Q: The target is arsenate reductase from Noviherbaspirillum sp. Root189: MTITIYHNRRCSKSHEALERVTHFASLHHQEVNVVDYLDTPLNFTQLQALQRQLGVSARDLVRANEEEYMTLRLDQADEHALLQALAATPKLLQRPIVVVDEKAIIARPPELLDTFLSAS

The starting binder is a nanobody, numbered sequentially along its chain: QVQLVESGGGLVQAGGSLRLSCVVSGSNFNNAYLGWYRQAPGKQRELVAAIFSSGETSYVDSVKGRFTISKDNAKKTVYLQMNSLKPEDTADYFCNLHDILSGSPPVWGQGTQVTVSS

Structure prediction before any mutation:
């Protein structure tokens, strides 16, 4: 089983999530795929897939506290426009996100991973 | 270059105690995921205990209540206090450092042997 984590190196919740994923993988002899989504941005199709795996709205994927949320008028954007904005402006992506097979979670707080990884 | 040097192994009677030390040279000790693993002859290396960068610790069931992992950031040293030792604890013990944020592979020490006689 491969566990994928989308993280930001400057985010403390991302660091905590990465440690939890690394620990779980060590216990269970599993591989971890670590993705810095600012270095390797997700395109529109990948974001759609991630949204389906998360089971959330596109608005749930967007960080409303970023300046670009207001300057791009994302408070008024529909689903498609939100995903386009995420593809064009990766810093808007909510993190950390952990993916196992067909399921994903926004690990805020990171402790949610304890149950998520055990059930996967 | 990160290097790990374990010490503190030896021969001890069942019920006894040992304290293992692992001195880390190189950067990123404070933010690292650190662990102790062990490997008995003919077996695969297994995690024993881990300490997260936050100071949170985790143990495998077979050592809970008997082993304690800790670290000293100033000395760049991680410890494993092993109490109530059993013959099945006999193994080579390895320190492991994973600088998770760097993306570098985990680093291993050369190991220190622990032998628990009955």
């Amino acid at each position: 089983m491969t566990i994928t984590i989308y993280h930001n190196r400057r985010c403390s919740k991302s660091h905590e999530a990465l440690e939890r994923v690394t620990h779980f993988a060590s216990l269970h002899h599993q591989e971890v795929n670590v993705v810095d989504y600012l270095d390797t941005p997700l395109n529109f199709t990948q974001l759609q897939a991630l949204q389906r795996q998360l089971g959330v709205s596109a608005r749930d994927l967007v960080r409303a506290n970023e300046e670009e949320y207001m300057t791009l008028r994302l408070d008024q954007a529909d689903e498609h426009a939100l995903l386009q904005a995420l593809a064009a402006t990766p810093k808007l992506l909510q993190r950390p996100i952990v993916v196992v097979d067909e399921k994903a979670i926004i690990a805020r707080p990171p402790e949610l991973l304890d149950t998520f990884l055990s059930a996967s | 270059q990160v290097q790990l040097v374990e010490s503190g192994g030896g021969l001890v009677q069942a019920g006894g105690s040992l304290r293992l030390s692992c001195v880390v040279s190189g950067s990123n000790f404070n933010n690292a995921y650190l662990g102790w693993y062990r490997q008995a002859p003919g077996k695969q290396r297994e995690l024993v205990a881990a300490i997260f960068s936050s100071g949170e610790t985790s143990y495998v069931d077979s050592v809970k209540g008997r082993f304690t992992i800790s670290k000293d950031n100033a000395k760049k040293t991680v410890y494993l206090q092993m109490n109530s030792l059993k013959p099945e604890d006999t193994a080579d013990y390895f320190c492991n450092l994973h600088d998770i944020l760097s993306g570098s592979p985990p680093v291993w020490g050369q190991g220190t042997q622990v032998t628990v006689s009955s």

A: Every structure and binding verdict here comes from computation rather than experiment.

Q: After the nanobody swaps Tyr33Val and Ala50Gly, does it attach better than before?

A: No, it is predicted to attach far less well. Tyr33 in CDR1 lies against target His23 and hydrogen-bonds to it, while Ala50 in CDR2 only grazes that histidine. The variant has no reliable placement. Losing the tyrosine is a plausible cause, though glycine could also loosen the fold.

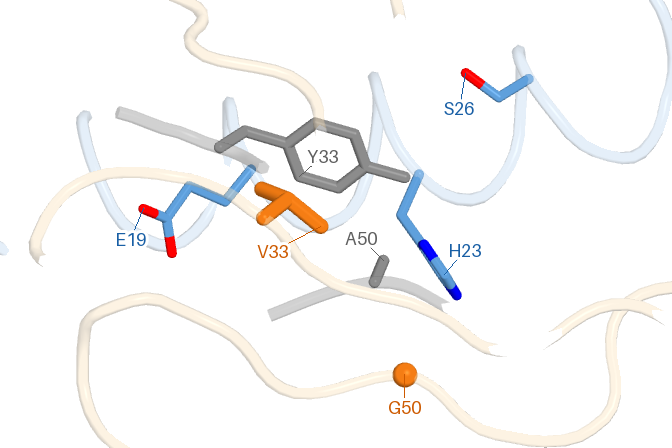
Tyr33Val and Ala50Gly near target Glu19, His23 and Ser26, with old side chains gray, new ones orange and target residues blue. Here and below, any dashes link polar atoms that lie close in one sampled model; the text counts only contacts that most of the models share.

Q: Are Ser53Tyr and Glu56Gln, both in CDR2, expected to increase affinity?

A: No; a decrease is expected. Ser53 hydrogen-bonds to target Glu19 through both side chain and backbone. Tyrosine keeps only the backbone bond, resting against target His15 and Glu19. At 56, a salt bridge with target Arg20 becomes an ordinary hydrogen bond.

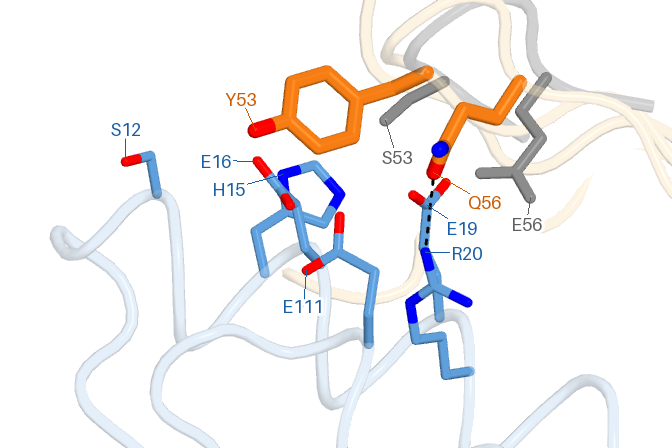
Ser53Tyr and Glu56Gln near target His15, Glu19 and Arg20.

Q: How do Tyr33Arg and Phe52Met rate for binding?

A: Very harmful, most likely. Phe52 in CDR2, like Tyr33, rests against target His23. With both rings replaced by flexible chains, no dependable complex emerges, which suggests the histidine favors aromatic neighbors.

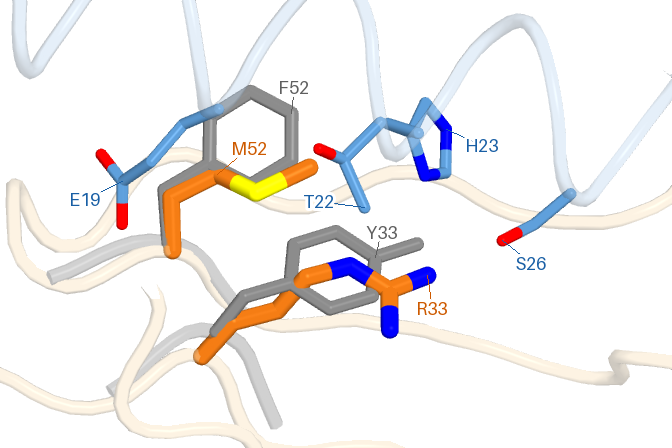
Tyr33Arg and Phe52Met near target Glu19, Thr22 and His23.

Q: Do Leu34Gly and Phe52Leu impair binding?

A: Yes, predicted binding is severely impaired, and the nanobody's position becomes uncertain. Leu34 in CDR1 has no lasting target contact but may support the fold, while Phe52Leu takes a ring away from target His23. Either could be responsible.

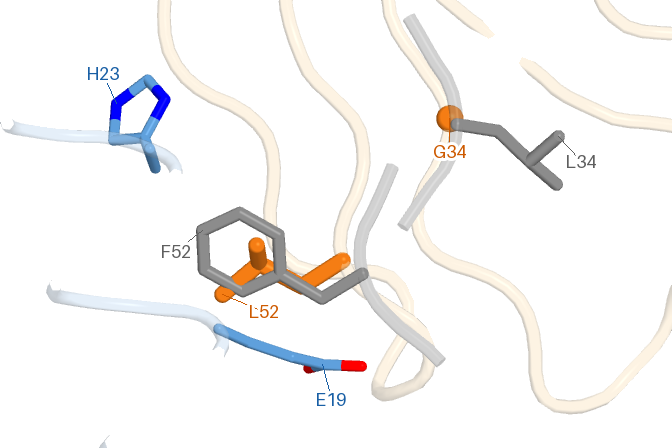
Leu34Gly and Phe52Leu near target Glu19 and His23.

Q: With Asn31Arg and Glu56Lys, does the nanobody attach better?

A: No, about as before in the prediction. Asn31 in CDR1 touches target His15 and bonds to it through the backbone; arginine only brushes His15 and Glu19. Lys56 puts a positive charge beside target Arg20, replacing the salt bridge. Neither original contact seems essential.

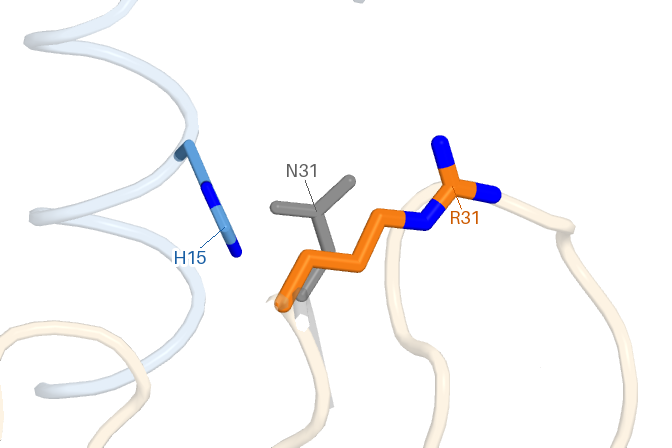
Asn31Arg beside target His15.

Q: Are Ser58Asp and His98Glu expected to raise affinity?

A: No; little change is expected. Aspartate at 58 in CDR2 keeps serine's hydrogen bond and contact with target His23. In CDR3, His98 skims target Thr22, and glutamate skims Thr22 and Ser26, so the interface hardly differs.

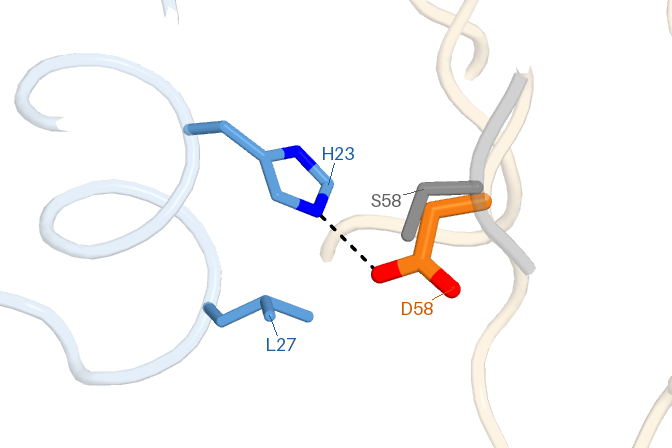
Ser58Asp near target His23 and Leu27.

Q: How does Ser53Tyr rate on its own?

A: Harmful, most likely. Tyrosine again meets target His15 and Glu19 and keeps the backbone bond, but serine's side-chain bond to Glu19 is gone. A small hydroxyl donor apparently serves that carboxylate better than a bulky ring.

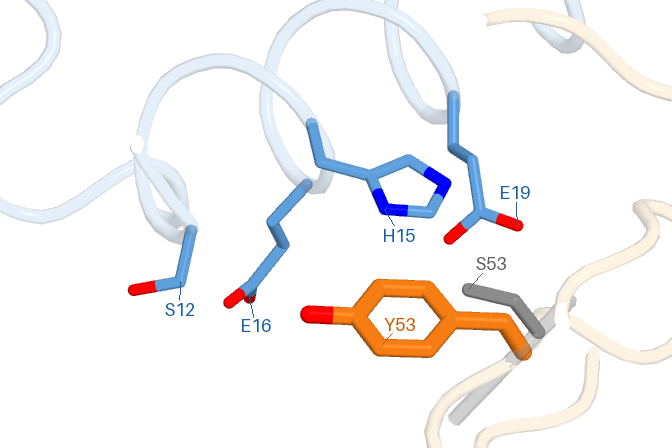
Ser53Tyr near target His15, Glu16 and Glu19.

Q: Does Phe52Glu impair binding?

A: Yes, drastically, according to the model, which finds no convincing way to dock it. A carboxylate replaces the ring against target His23, near the acidic target Glu19. Lost packing and charge repulsion may both contribute.

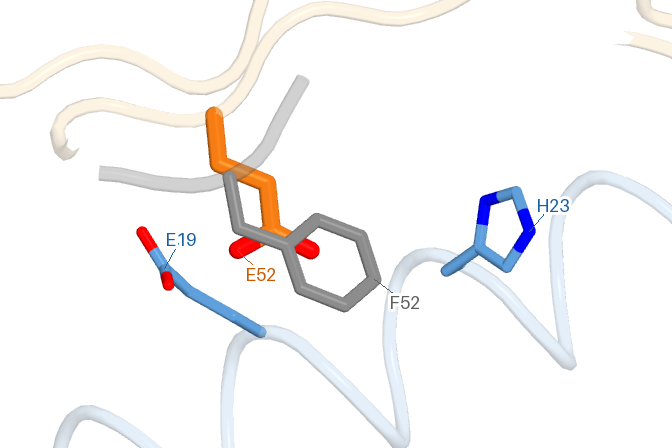
Phe52Glu near target Glu19 and His23.

Q: After Tyr33Phe and Ser53Arg, does the nanobody attach better?

A: No, modelled attachment is far weaker, with no settled arrangement. Phenylalanine lacks the hydroxyl for bonding to target His23, and arginine may be too large for serine's spot by target Glu19, despite its complementary charge. Their effects cannot be separated.

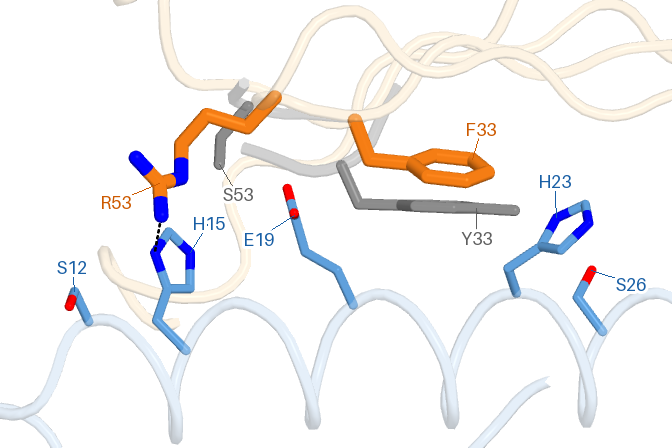
Tyr33Phe and Ser53Arg near target His15, Glu19 and His23.

Q: Is Ile100Leu, in CDR3, expected to increase affinity?

A: Yes, an increase is expected, and this variant becomes the baseline. Leucine touches the same target residues as isoleucine: Leu18, Glu19 and Thr22. The nanobody's neighboring Leu101 now also lies against target Arg9. Branching farther from the backbone may let the loop settle more comfortably.

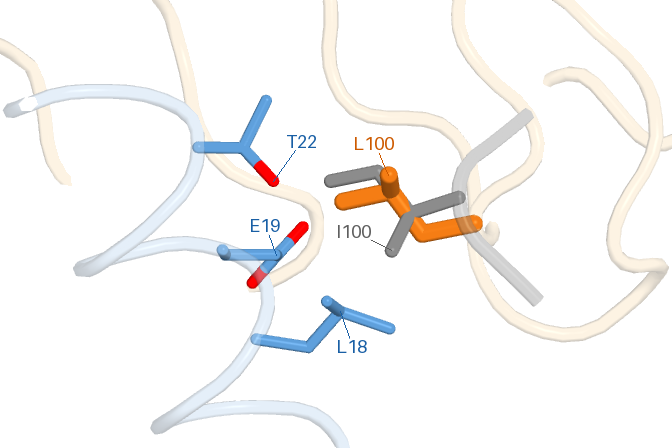
Ile100Leu near target Leu18, Glu19 and Thr22.

Q: On that baseline, how do Tyr33Asp and Leu101Trp rate?

A: Very harmful, most likely; the model cannot place the variant with confidence. Tyr33 now covers target Thr22 as well as His23, a surface aspartate is probably too short to fill. Tryptophan may also crowd the space Leu101 occupies by target Arg9 and His15.

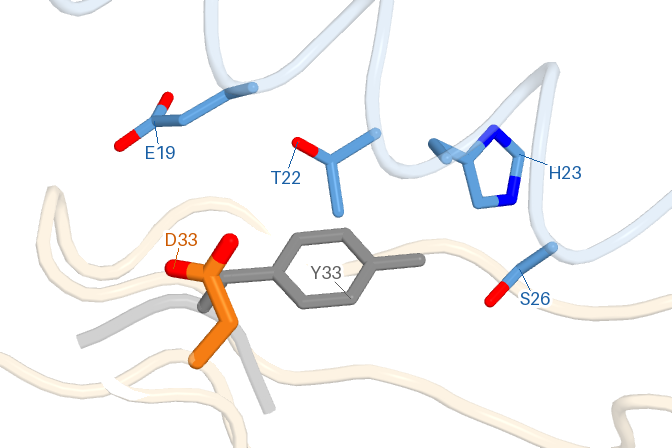
Tyr33Asp near target Glu19, Thr22 and His23.

Q: Do Tyr33Asn and Ser58Thr impair binding?

A: Yes, predicted binding is badly impaired, leaving no trustworthy complex. Both original residues touch and hydrogen-bond to target His23. Threonine retains a hydroxyl, so the loss of tyrosine's broad ring is the likelier cause, though it is not isolated here.

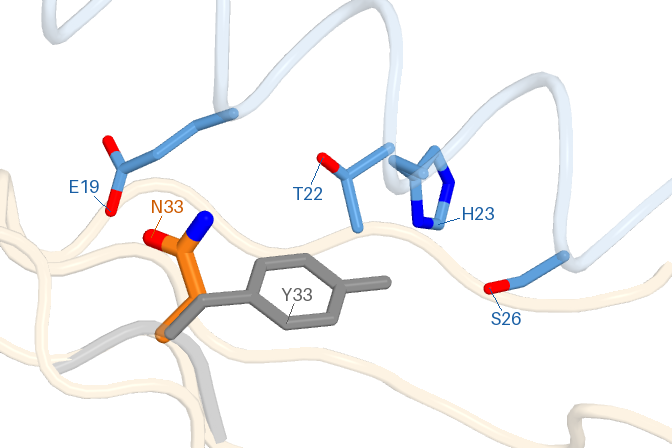
Tyr33Asn, laid onto the earlier design's pose, near target Thr22, His23 and Ser26.

Q: With Tyr33Pro and Leu101Ile, does the nanobody attach better?

A: No, it is predicted to attach far less well, and its docking is unresolved. Proline offers target His23 neither an aromatic face nor a hydrogen-bond donor, and may distort the backbone. Isoleucine's effect near target Arg9 and His15 remains unclear.

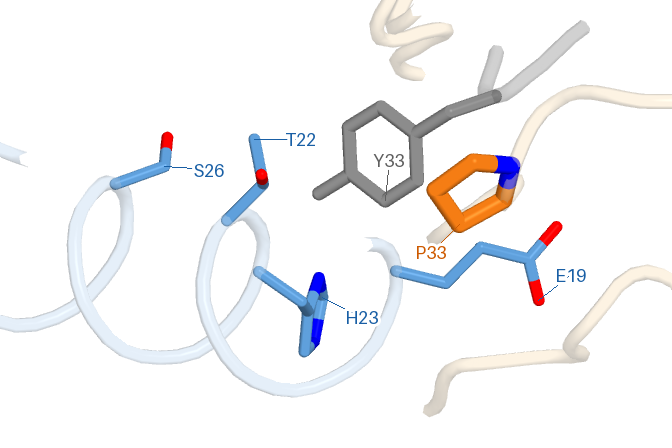
Tyr33Pro near target Thr22, His23 and Ser26.

Q: Are Ser53Glu and Glu56Tyr expected to increase affinity?

A: No; a large decrease is expected. Glu53 keeps the backbone bond to target Glu19, but trades serine's side-chain bond for probable repulsion between carboxylates. Tyr56 loses the link to target Arg20. Contacts shift elsewhere too: nanobody Leu100 gains a backbone bond to target His7 but leaves Thr22.

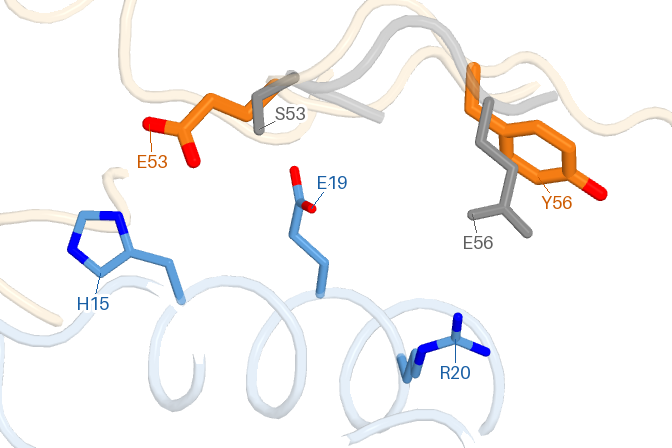
Ser53Glu and Glu56Tyr near target His15, Glu19 and Arg20.

Q: How do Leu100Thr and Leu101Ala rate?

A: Harmful, most likely. Thr100 adds a backbone bond to target His7 and still touches Leu18, but gives up Glu19 and Thr22. Ala101 keeps target His15 and loses Arg9. The smaller pair probably buries too little nonpolar surface.

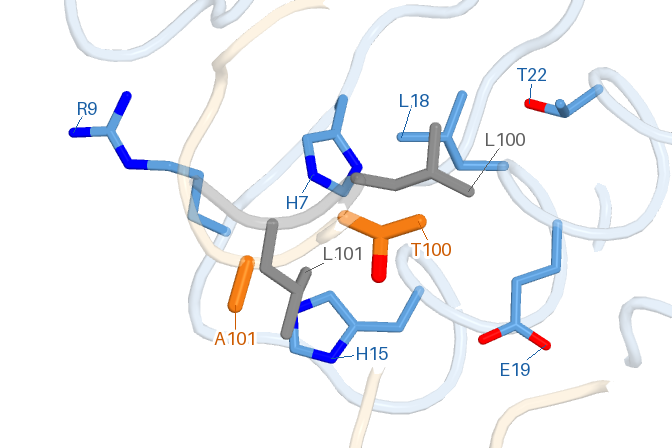
Leu100Thr and Leu101Ala near target His7, Arg9, His15 and Leu18.

Q: Do Ala32Asn and Phe52Tyr impair binding?

A: Yes, predicted binding is impaired. Position 32 in CDR1 only grazes target Glu19 either way, while Tyr52 keeps target His23 and adds contact with Glu19. These contacts don't explain the decline.

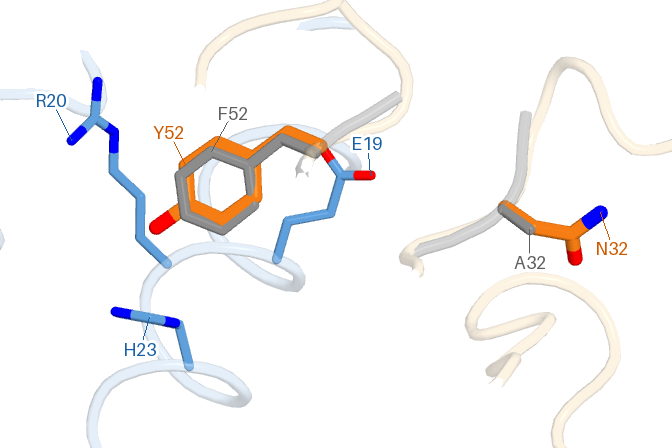
Ala32Asn and Phe52Tyr near target Glu19, Arg20 and His23.

Q: After Tyr33Leu alone, does the nanobody attach better?

A: No, it attaches less well in the prediction. Leucine still touches target Thr22, but both the contact and the hydrogen bond with His23 disappear. Nonpolar bulk seems enough to keep the nanobody in place, yet no full substitute for a ring that can hydrogen-bond.

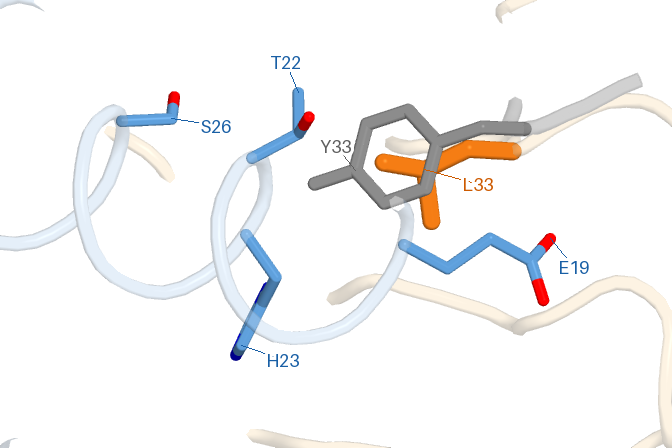
Tyr33Leu near target Thr22, His23 and Ser26.

Q: Are Tyr33Trp and Ser102Thr expected to increase affinity?

A: Yes, a large increase is expected, making this the baseline. Tryptophan keeps tyrosine's contacts with target Thr22 and His23, including the hydrogen bond, and extends to Glu19 and Ser26. In CDR3, Ser102 has no lasting contact, whereas Thr102 meets target Arg9, taking over from Leu101. The backbones of nanobody Leu100 and Leu101 also bond to target His7. The broader ring plausibly contributes, but neither swap is tested alone.

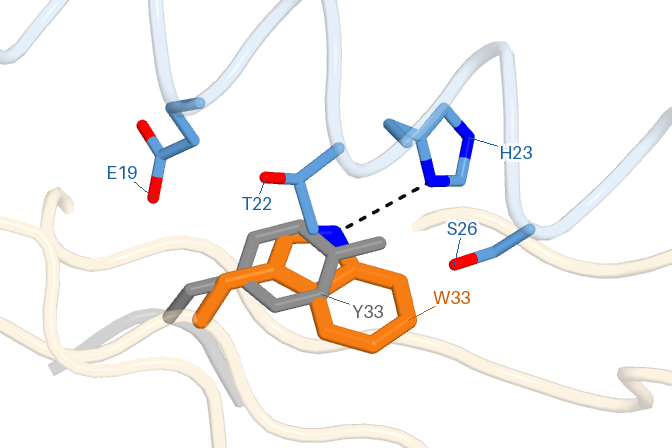
Tyr33Trp near target Glu19, Thr22, His23 and Ser26.

Q: How do His98Arg and Leu101Val rate against that baseline?

A: Beneficial, most likely, and both are kept. His98 touches target Thr22; the longer arginine also hydrogen-bonds to it and reaches Leu18. Val101 retains the backbone bond to target His7 and shifts from His15 to Arg9. Nanobody Leu100 picks up His15, while Thr102 leaves Arg9. The gain belongs to the pair and may reflect a closer CDR3 fit.

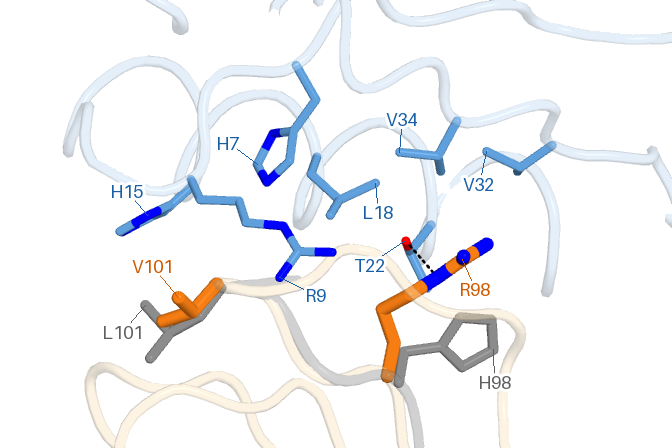
His98Arg and Leu101Val near target His7, Arg9, Leu18 and Thr22.

Q: Which design is best overall?

A: That variant, carrying Tyr33Trp, His98Arg, Ile100Leu, Leu101Val and Ser102Thr. It is predicted to bind far better than the start, with a confidently modelled interface. Its sequence is: QVQLVESGGGLVQAGGSLRLSCVVSGSNFNNAWLGWYRQAPGKQRELVAAIFSSGETSYVDSVKGRFTISKDNAKKTVYLQMNSLKPEDTADYFCNLRDLVTGSPPVWGQGTQVTVSS

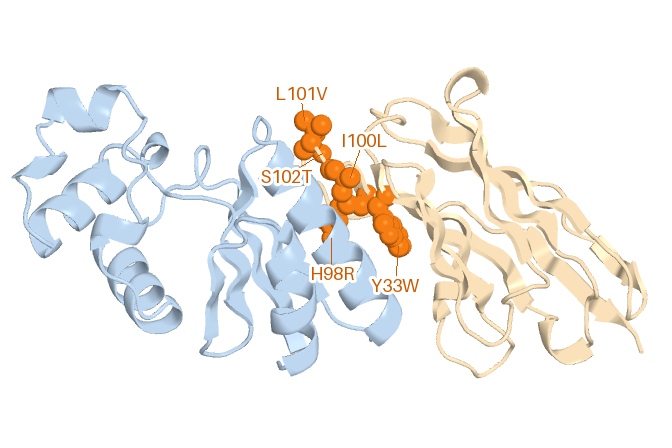
The whole final complex, with the target pale blue, the nanobody pale orange and side chains that differ from the start as orange spheres.

Q: What does this target want from a binder?

A: The predictions favor covering the target's helical face from His15 to Leu27, especially Glu19, Thr22 and His23. On the nanobody, that means a large, hydrogen-bonding aromatic at 33, with tryptophan in the best design, phenylalanine at 52 beside target His23, and a small serine at 53 bonding to target Glu19.

In CDR3, they favor leucine at 100 against target Leu18 and, as a pair, arginine at 98 bonding to target Thr22 and valine at 101 by target Arg9. The backbone at 100 and 101 bonds to target His7. Framework residues Tyr37, Gln44 and Leu47 add contacts with target Ser26, His29 and Leu27, respectively, but are never varied. Positions 31, 56 and 58 appear more tolerant.

The predictions argue against non-aromatic residues at 33 or 52, bulk at 53, acidic side chains close to target Glu19, and shrinking 100 and 101 together to threonine and alanine.